# Nanobody substitutions against a stress-response A/B barrel protein

The surface covered by this nanobody belongs to a stress-response A/B barrel domain-containing protein from Actinomycetes. It is mostly helical: a stretch rich in charged and polar side chains lies beside a more hydrophobic patch, where helix and strand residues meet.

Target sequence: MIHHTMIVSFEQPLLDTELDHYLADIERVMLDSGLAQSVVTRRHLPIPGEEAIPALIATAIVRVAVTDIDTLAKAFAAPGMHEVIDRWQARHPYKVAWANHEPLA

Starting nanobody: EVQLLESGGGEVQPGGSLRLSCAASGFTISDYLVSWYRQAPGKQREWVSTITSSGSIEYAESVKGRFTISRDNAKNTLYLQMSSLRAEDTAVYYCAKFDFTRPIFYYQNVRVYWGQGTLVTVKP

Co-folded model of the target and the binder:
């Protein structure tokens, strides 16, 4: 089993309801593939003054559990996945830092 | 050379209607995700509406029920029919072409092409 962790950073602030819809859309399309064993999403918890830190500050974290890298590739190739990502990128541009890793203890 | 030329902007009274056009050249409009954006003075540019290559359509909540996106593939043109216009709809309207490529199977590069914009003014 491997985890695919995405650290998502939207270029401009989103309304909370828009972020809810984004995370729900990503979770839905990943689970509907039938290939993800779990999807977990978590929001960034802001701290005062963080905007002055010279670092990328995430909007949310998305973690997908799959059996292996080939399964991850198939999940992302699912027909609905590209359309969901493309619509959201057009709606609200964002960047993703990502890693594939063993499950965290 | 990709070009997007917006037209149809103007001054209207509240409750009025306008149809914006975006003539595309250098690409086939039905092959790409295309969108309308707007930028009010002193504000950040905001998304208005999208039509995808598959024909899926979405609207920002603030315009849903009042604006209609469409395309005419024979004329290679994107449209935005605006009705029930309000003062807060005052902005420069831009069309945009999104070119997505996926150098690895699950992540993408995005290139966005913008038009010059057309001004819509709704009187207070």
């Amino acid at each position: 089993m491997i985890h695919h962790t995405m650290i998502v950073s939207f270029e401009q602030p989103l309304l909370d309801t828009e972020l809810d819809h984004y995370l729900a859309d990503i979770e839905r399309v990943m689970l509907d593939s039938g290939l993800a064993q779990s999807v977990v999403t978590r929001r960034h918890l802001p701290i005062p003054g963080e905007e002055a830190i010279p670092a990328l500050i995430a909007t949310a974290i998305v973690r997908v559990a799959v059996t292996d890298i080939d399964t991850l590739a198939k999940a992302f190739a699912a027909p609905g996945m590209h359309e969901v990502i493309d619509r959201w990128q057009a709606r609200h541009p964002y960047k993703v830092a990502w890693a594939n890793h063993e499950p965290l203890a | 050379e990709v070009q997007l030329l917006e037209s149809g902007g103007g001054e209207v009274q509240p409750g009025g209607s306008l149809r914006l056009s975006c003539a595309a050249s250098g690409f086939t409009i039905s092959d790409y995700l295309v969108s309308w954006y707007r930028q009010a003075p002193g504000k950040q540019r905001e998304w208005v509406s999208t039509i995808t290559s598959s024909g899926s359509i979405e609207y920002a909540e603030s315009v849903k029920g009042r604006f209609t996106i469409s395309r005419d593939n024979a004329k290679n043109t994107l449209y935005l029919q605006m009705s029930s216009l309000r003062a807060e709809d005052t902005a420069v309207y831009y069309c945009a072409k999104f070119d997505f490529t996926r150098p690895i199977f699950y992540y993408q590069n995005v290139r966005v092409y913008w038009g010059q914009g057309t001004l819509v003014t709704v009187k207070p």

All structures and outcomes described here were computed, and none was checked by experiment. Residues are numbered sequentially along each chain, without an antibody numbering scheme. In each round, a variant was made from the parent, meaning the best design so far, and compared with it.

## Round 1: L33R+Y106E

With L33R+Y106E, computed binding went down sharply. In the parent, Leu33 in CDR1 lay against target Asp86 and Ala90. Tyr106 in CDR3 nestled among target His4, Leu72, Phe76 and Trp98 and hydrogen-bonded to Asn100. The variant could not be placed reliably. Putting charges at packed positions was probably costly, but the separate effects could not be told apart.

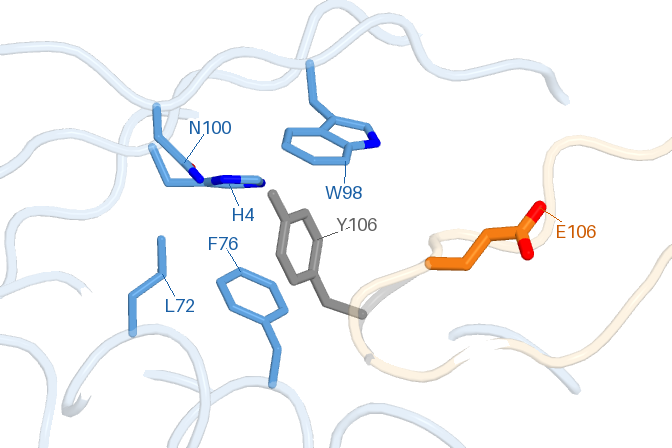
Y106E is shown with the old side chain in gray, the new one in orange, and target His4, Leu72, Phe76, Trp98 and Asn100 in blue. Here and below, any dashes link polar atoms that lie close in one sampled model; the description keeps to bonds found in a majority of the models.

## Round 2: R102E

The R102E variant was predicted to bind far more weakly. Arg102 in CDR3 had formed a salt bridge with target Asp86 and had both packed against and hydrogen-bonded to target His82. No dependable binding mode emerged with glutamate, whose negative charge was probably repelled by Asp86.

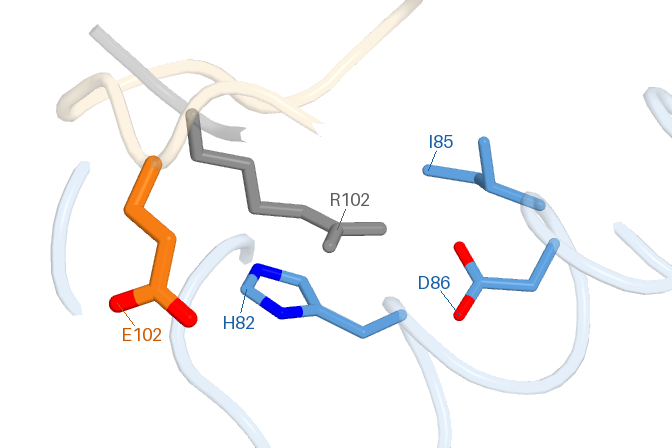
R102E is shown beside target His82, Ile85 and Asp86.

## Round 3: Y107R

Y107R scored far below the parent. Tyr107 in CDR3 had hydrogen-bonded to target His4 and rested against His4, Met6, Val96 and Trp98. The variant's position on the target was uncertain. Arginine may have been a poor match for this largely nonpolar surface, which offered little to offset its charge.

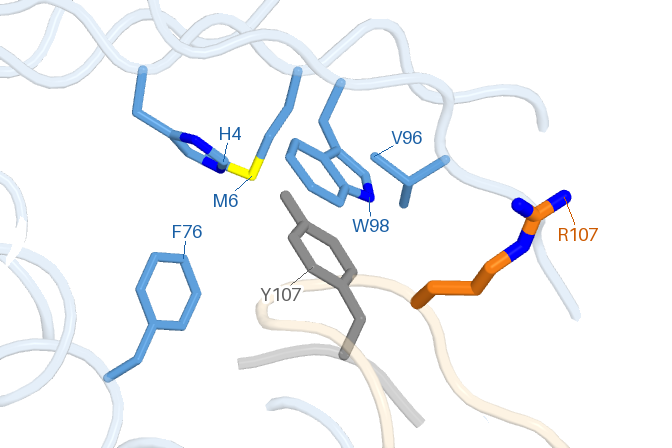
Y107R is overlaid on the parent's pose, with target His4, Met6, Phe76, Val96 and Trp98.

## Round 4: E58Q

E58Q made the modelled interaction much weaker. Glu58 in CDR2 had formed salt bridges with target Arg87 and Arg91, and the variant yielded no trustworthy complex. Glutamine is about the size of glutamate but neutral, so the result suggested that the negative charge itself mattered.

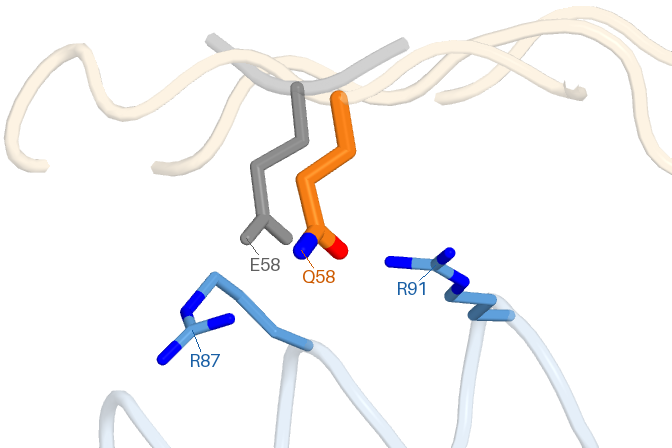
E58Q is shown with target Arg87 and Arg91.

## Round 5: S54K+F100K

Computed binding fell steeply with S54K+F100K. Ser54 in CDR2 had hydrogen-bonded to target Glu83, while Phe100 in CDR3 lay across target Asp86 and Gln89. Lysines might seem suited to such acidic neighbors, yet no convincing arrangement was found. A salt bridge needs suitable geometry as well as opposite charges, and either substitution could have spoiled the fit.

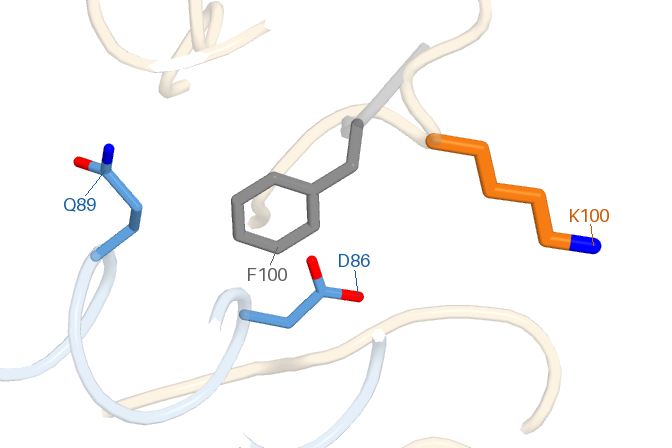
F100K is overlaid on the parent's pose, next to target Asp86 and Gln89.

## Round 6: E58Y+F98Y

The pair E58Y+F98Y scored far below the parent. Binder Glu58 had paired with target Arg87 and Arg91, and Phe98 in CDR3 had touched target Ala90. The new contacts could not be assigned with confidence. Given round 4, losing the charge may have been enough to explain the drop, leaving the effect of F98Y unknown.

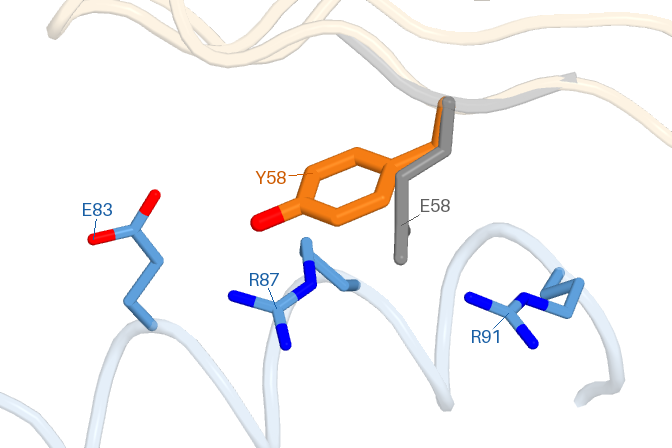
E58Y is shown near target Glu83, Arg87 and Arg91.

## Round 7: F100L

With F100L, the nanobody was predicted to bind much more weakly. Its Phe100 ring had covered target Asp86 and Gln89, and the variant had no well-defined placement. Leucine is also hydrophobic, so the size or flat face of the ring was probably what counted.

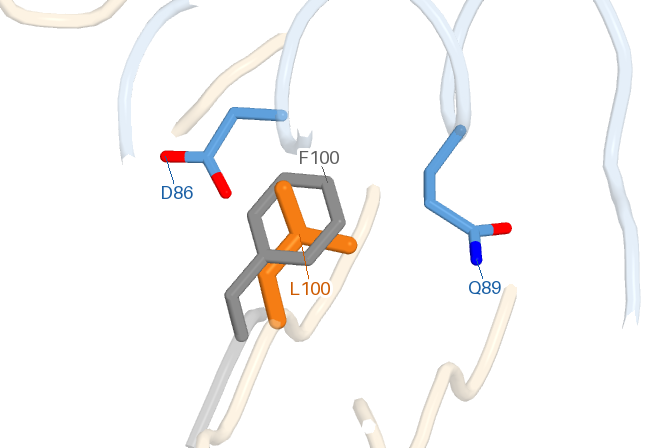
F100L is shown against target Asp86 and Gln89.

## Round 8: F105P

With F105P, computed binding went up, and this variant replaced the starting design as parent. Proline contacted target Ala73, as phenylalanine had. Elsewhere in CDR3, Gln108 gained a hydrogen bond to target Asp86, while Tyr107 lost its contacts with target His4 and Met6. Proline restricts the backbone and may have favored a loop shape that fitted better overall.

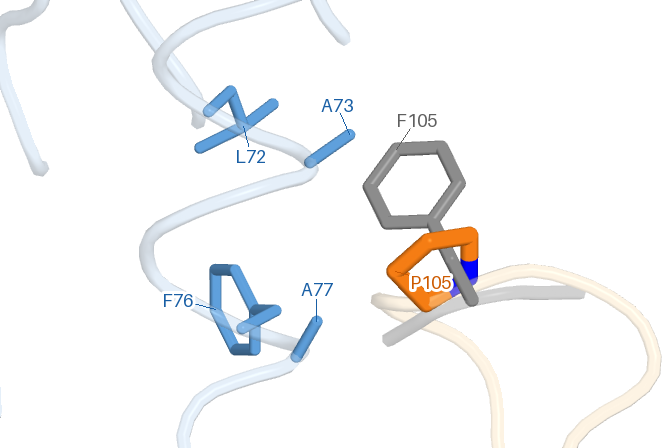
F105P is shown with target Leu72, Ala73, Phe76 and Ala77.

## Round 9: F100L

Made on the new parent, F100L again left the modelled interaction far weaker. Binder Leu100 still reached target Asp86 but no longer touched Gln89, and the hydrogen bond from binder Gln108 to Asp86 disappeared. This supported the idea that leucine covered too little of the helix.

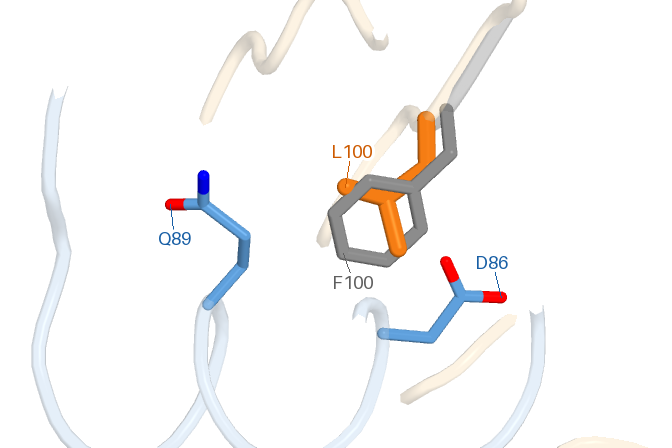
F100L is shown beside target Asp86 and Gln89.

## Round 10: V110H

V110H scored below the parent. Valine at this CDR3 position only grazed target Gln89, and histidine did the same, so the contacts did not explain the decline.

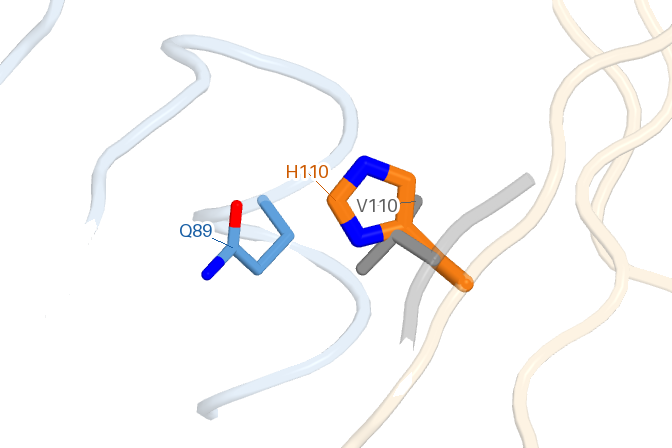
V110H is shown near target Gln89.

## Round 11: S56I

The S56I variant was predicted to bind more tightly and became the parent. Ser56 in CDR2 had hydrogen-bonded to target Glu83, whereas isoleucine packed against that residue. Even a charged side chain has a nonpolar stem, and covering it may have been worth more than a hydrogen bond that water could also supply.

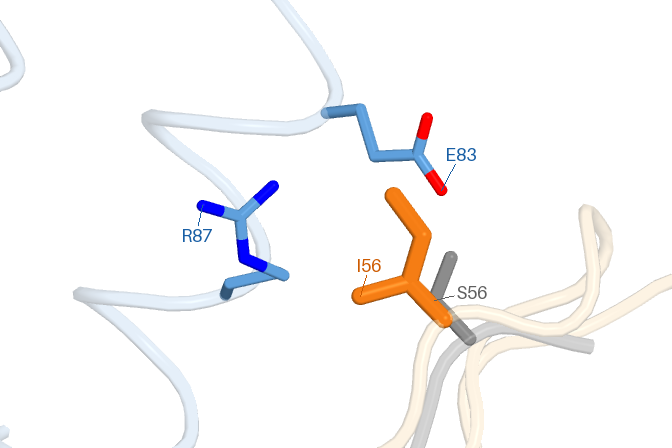
S56I is shown with target Glu83 and Arg87.

## Round 12: T50M+R102F

T50M+R102F sent computed binding far down. Thr50 in CDR2 had only brushed target Ala90, while binder Arg102 had engaged target His82 and Asp86. No reliable complex was obtained. The phenylalanine side chain could not replace arginine's polar bonds, and methionine may have crowded the interface, but neither was tried alone.

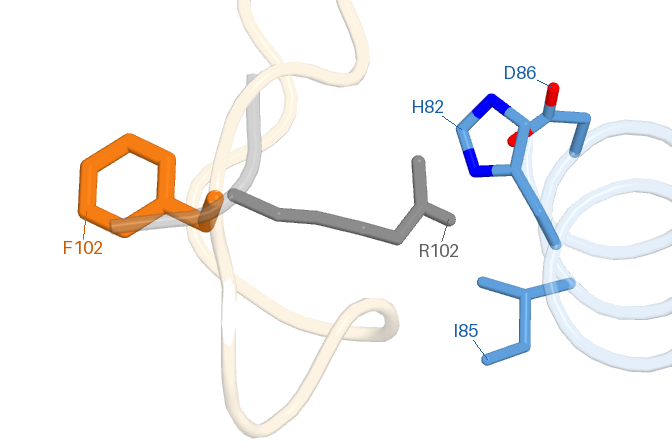
R102F is shown next to target His82, Ile85 and Asp86.

## Round 13: R102D

The modelled interaction became much weaker with R102D. Unlike the arginine, which had held target His82 and Asp86, aspartate kept no consistent contact. Binder Ile104 also lost its packing against target Trp98, as did binder Tyr106 against target His4 and Leu72. As in round 2, repulsion from Asp86 was a likely cause, and here the disturbance seemed to spread along CDR3.

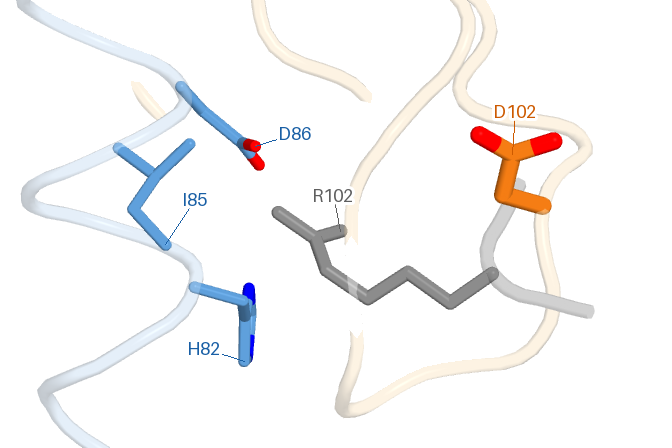
R102D is shown with target His82, Ile85 and Asp86.

## Round 14: Y106D

Y106D scored far below the parent. Binder Asp106 still touched target His4, Phe76 and Trp98 and made a hydrogen bond to His4, but tyrosine's contacts with target Leu72 and Asn100 were gone. The new bond probably could not repay the cost of removing a large ring and putting a charge in hydrophobic surroundings.

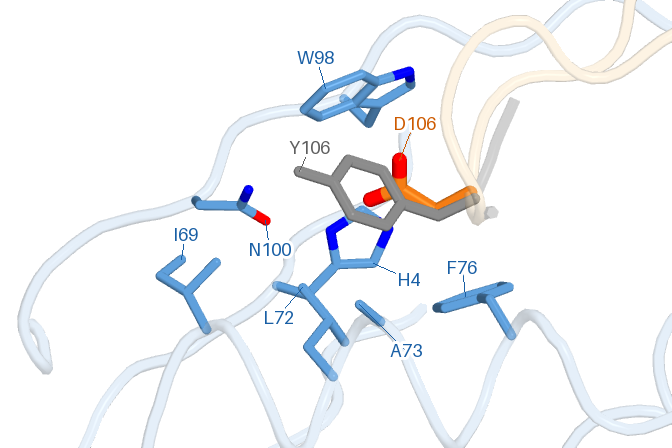
Y106D is shown among target residues including His4, Leu72, Phe76, Trp98 and Asn100.

## Round 15: S54R+Y106N

Computed binding went down with S54R+Y106N. Binder Arg54 found no lasting partner, and the hydrogen bonds from binder Ser54 and Thr52 to target Glu83 were lost. Binder Asn106 retained only target Phe76 and Trp98. The decline was smaller than with Y106D, perhaps because this patch tolerated a neutral side chain better, although the accompanying substitution clouded the comparison.

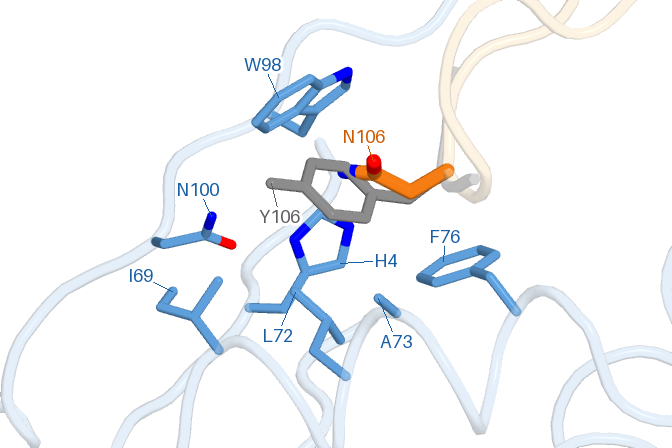
Y106N is shown amid target residues including His4, Leu72, Phe76, Trp98 and Asn100.

## Round 16: P105W

The P105W variant was predicted to bind more weakly. Tryptophan reached target Leu72 and Phe76 in addition to Ala73, which proline had touched. However, binder Tyr106 lost target Leu72, binder Ile104 lost target Trp98, and binder Thr52 lost its hydrogen bond to target Glu83. The bulky ring appeared to gain its contacts at the expense of the wider fit.

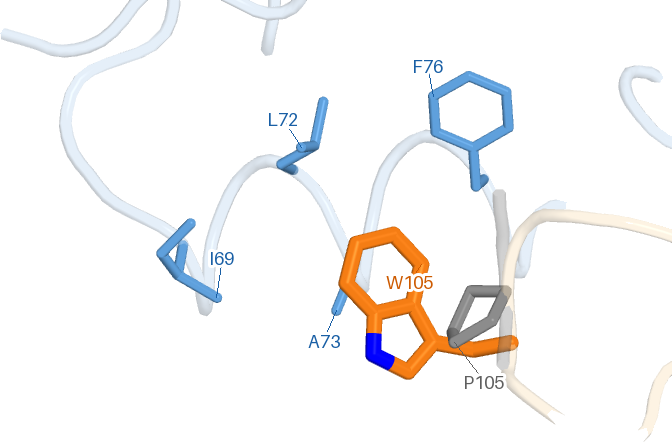
P105W is shown beside target Ile69, Leu72, Ala73 and Phe76.

## Round 17: E58D+R102Y

E58D+R102Y made the modelled interaction much stronger, and both substitutions were kept. Binder Asp58 preserved the salt bridge to target Arg87 but not the one to Arg91. Binder Tyr102 lay against target His82 and hydrogen-bonded to Asp86, replacing arginine's salt bridge. Elsewhere, binder Leu33 gained packing with target Arg87, binder Tyr106 reached target Ala73, and the backbone of binder Pro105 hydrogen-bonded to target His82.

Tyrosine, like arginine, can donate a side-chain hydrogen bond to a carboxylate, which may have set both apart from phenylalanine and the acidic residues. Neither substitution was isolated, however, so the gain belonged to the pair.

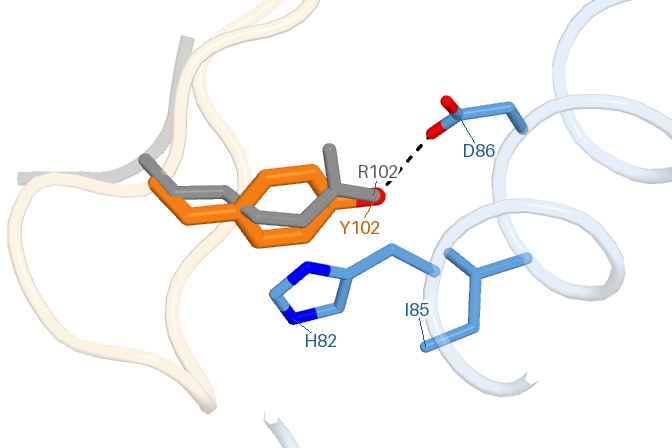
R102Y is shown near target His82, Ile85 and Asp86.

## The final design: S56I+E58D+R102Y+F105P

The best design overall came from round 17. It carried S56I+E58D+R102Y+F105P, had a confidently modelled interface, and was predicted to bind far more tightly than the starting nanobody.

Final sequence: EVQLLESGGGEVQPGGSLRLSCAASGFTISDYLVSWYRQAPGKQREWVSTITSSGIIDYAESVKGRFTISRDNAKNTLYLQMSSLRAEDTAVYYCAKFDFTYPIPYYQNVRVYWGQGTLVTVKP

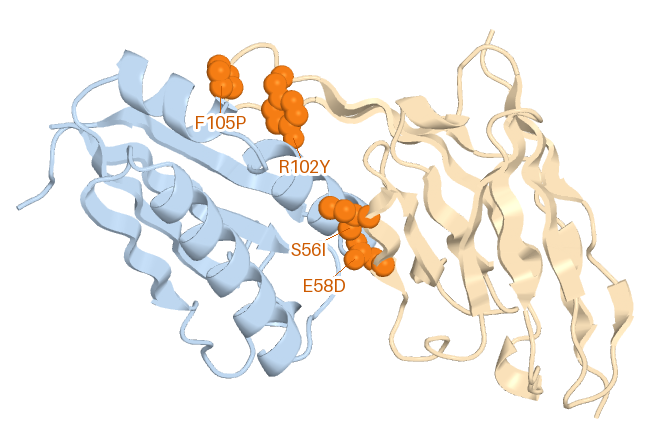
The whole final complex is shown with the target in pale blue, the binder in pale orange, and side chains that differ from the start as orange spheres.

## What this target wants from a binder

On the target's hydrophobic patch around Leu72, Phe76 and Trp98, the predictions favored tyrosine at binder position 106, where it combined broad packing with a hydrogen bond to target Asn100. Beside it, at 105, they preferred compact, rigid proline to a large aromatic ring.

Along the charged helical stretch, they favored phenylalanine at binder position 100, spanning target Asp86 and Gln89, and an acidic residue at 58, facing target Arg87. Binder position 102 did best with a side chain able to pack against target His82 and donate a hydrogen bond to Asp86. Tyrosine there, together with aspartate at 58, was the preferred combination. At binder position 56, nonpolar isoleucine outdid serine against target Glu83.

Binder Leu33, Thr52, Ser54, Phe98, Ile104 and Gln108, with framework Tyr37, Gln44 and Trp47, completed the modelled interface, although none was varied alone.

The predictions argued against acidic residues at binder positions 102 and 106, a neutral residue at 58, leucine at 100, arginine at 107 and histidine at 110. More broadly, they favored judging a substitution by the whole interface, since a side chain could gain contacts of its own while computed binding went down.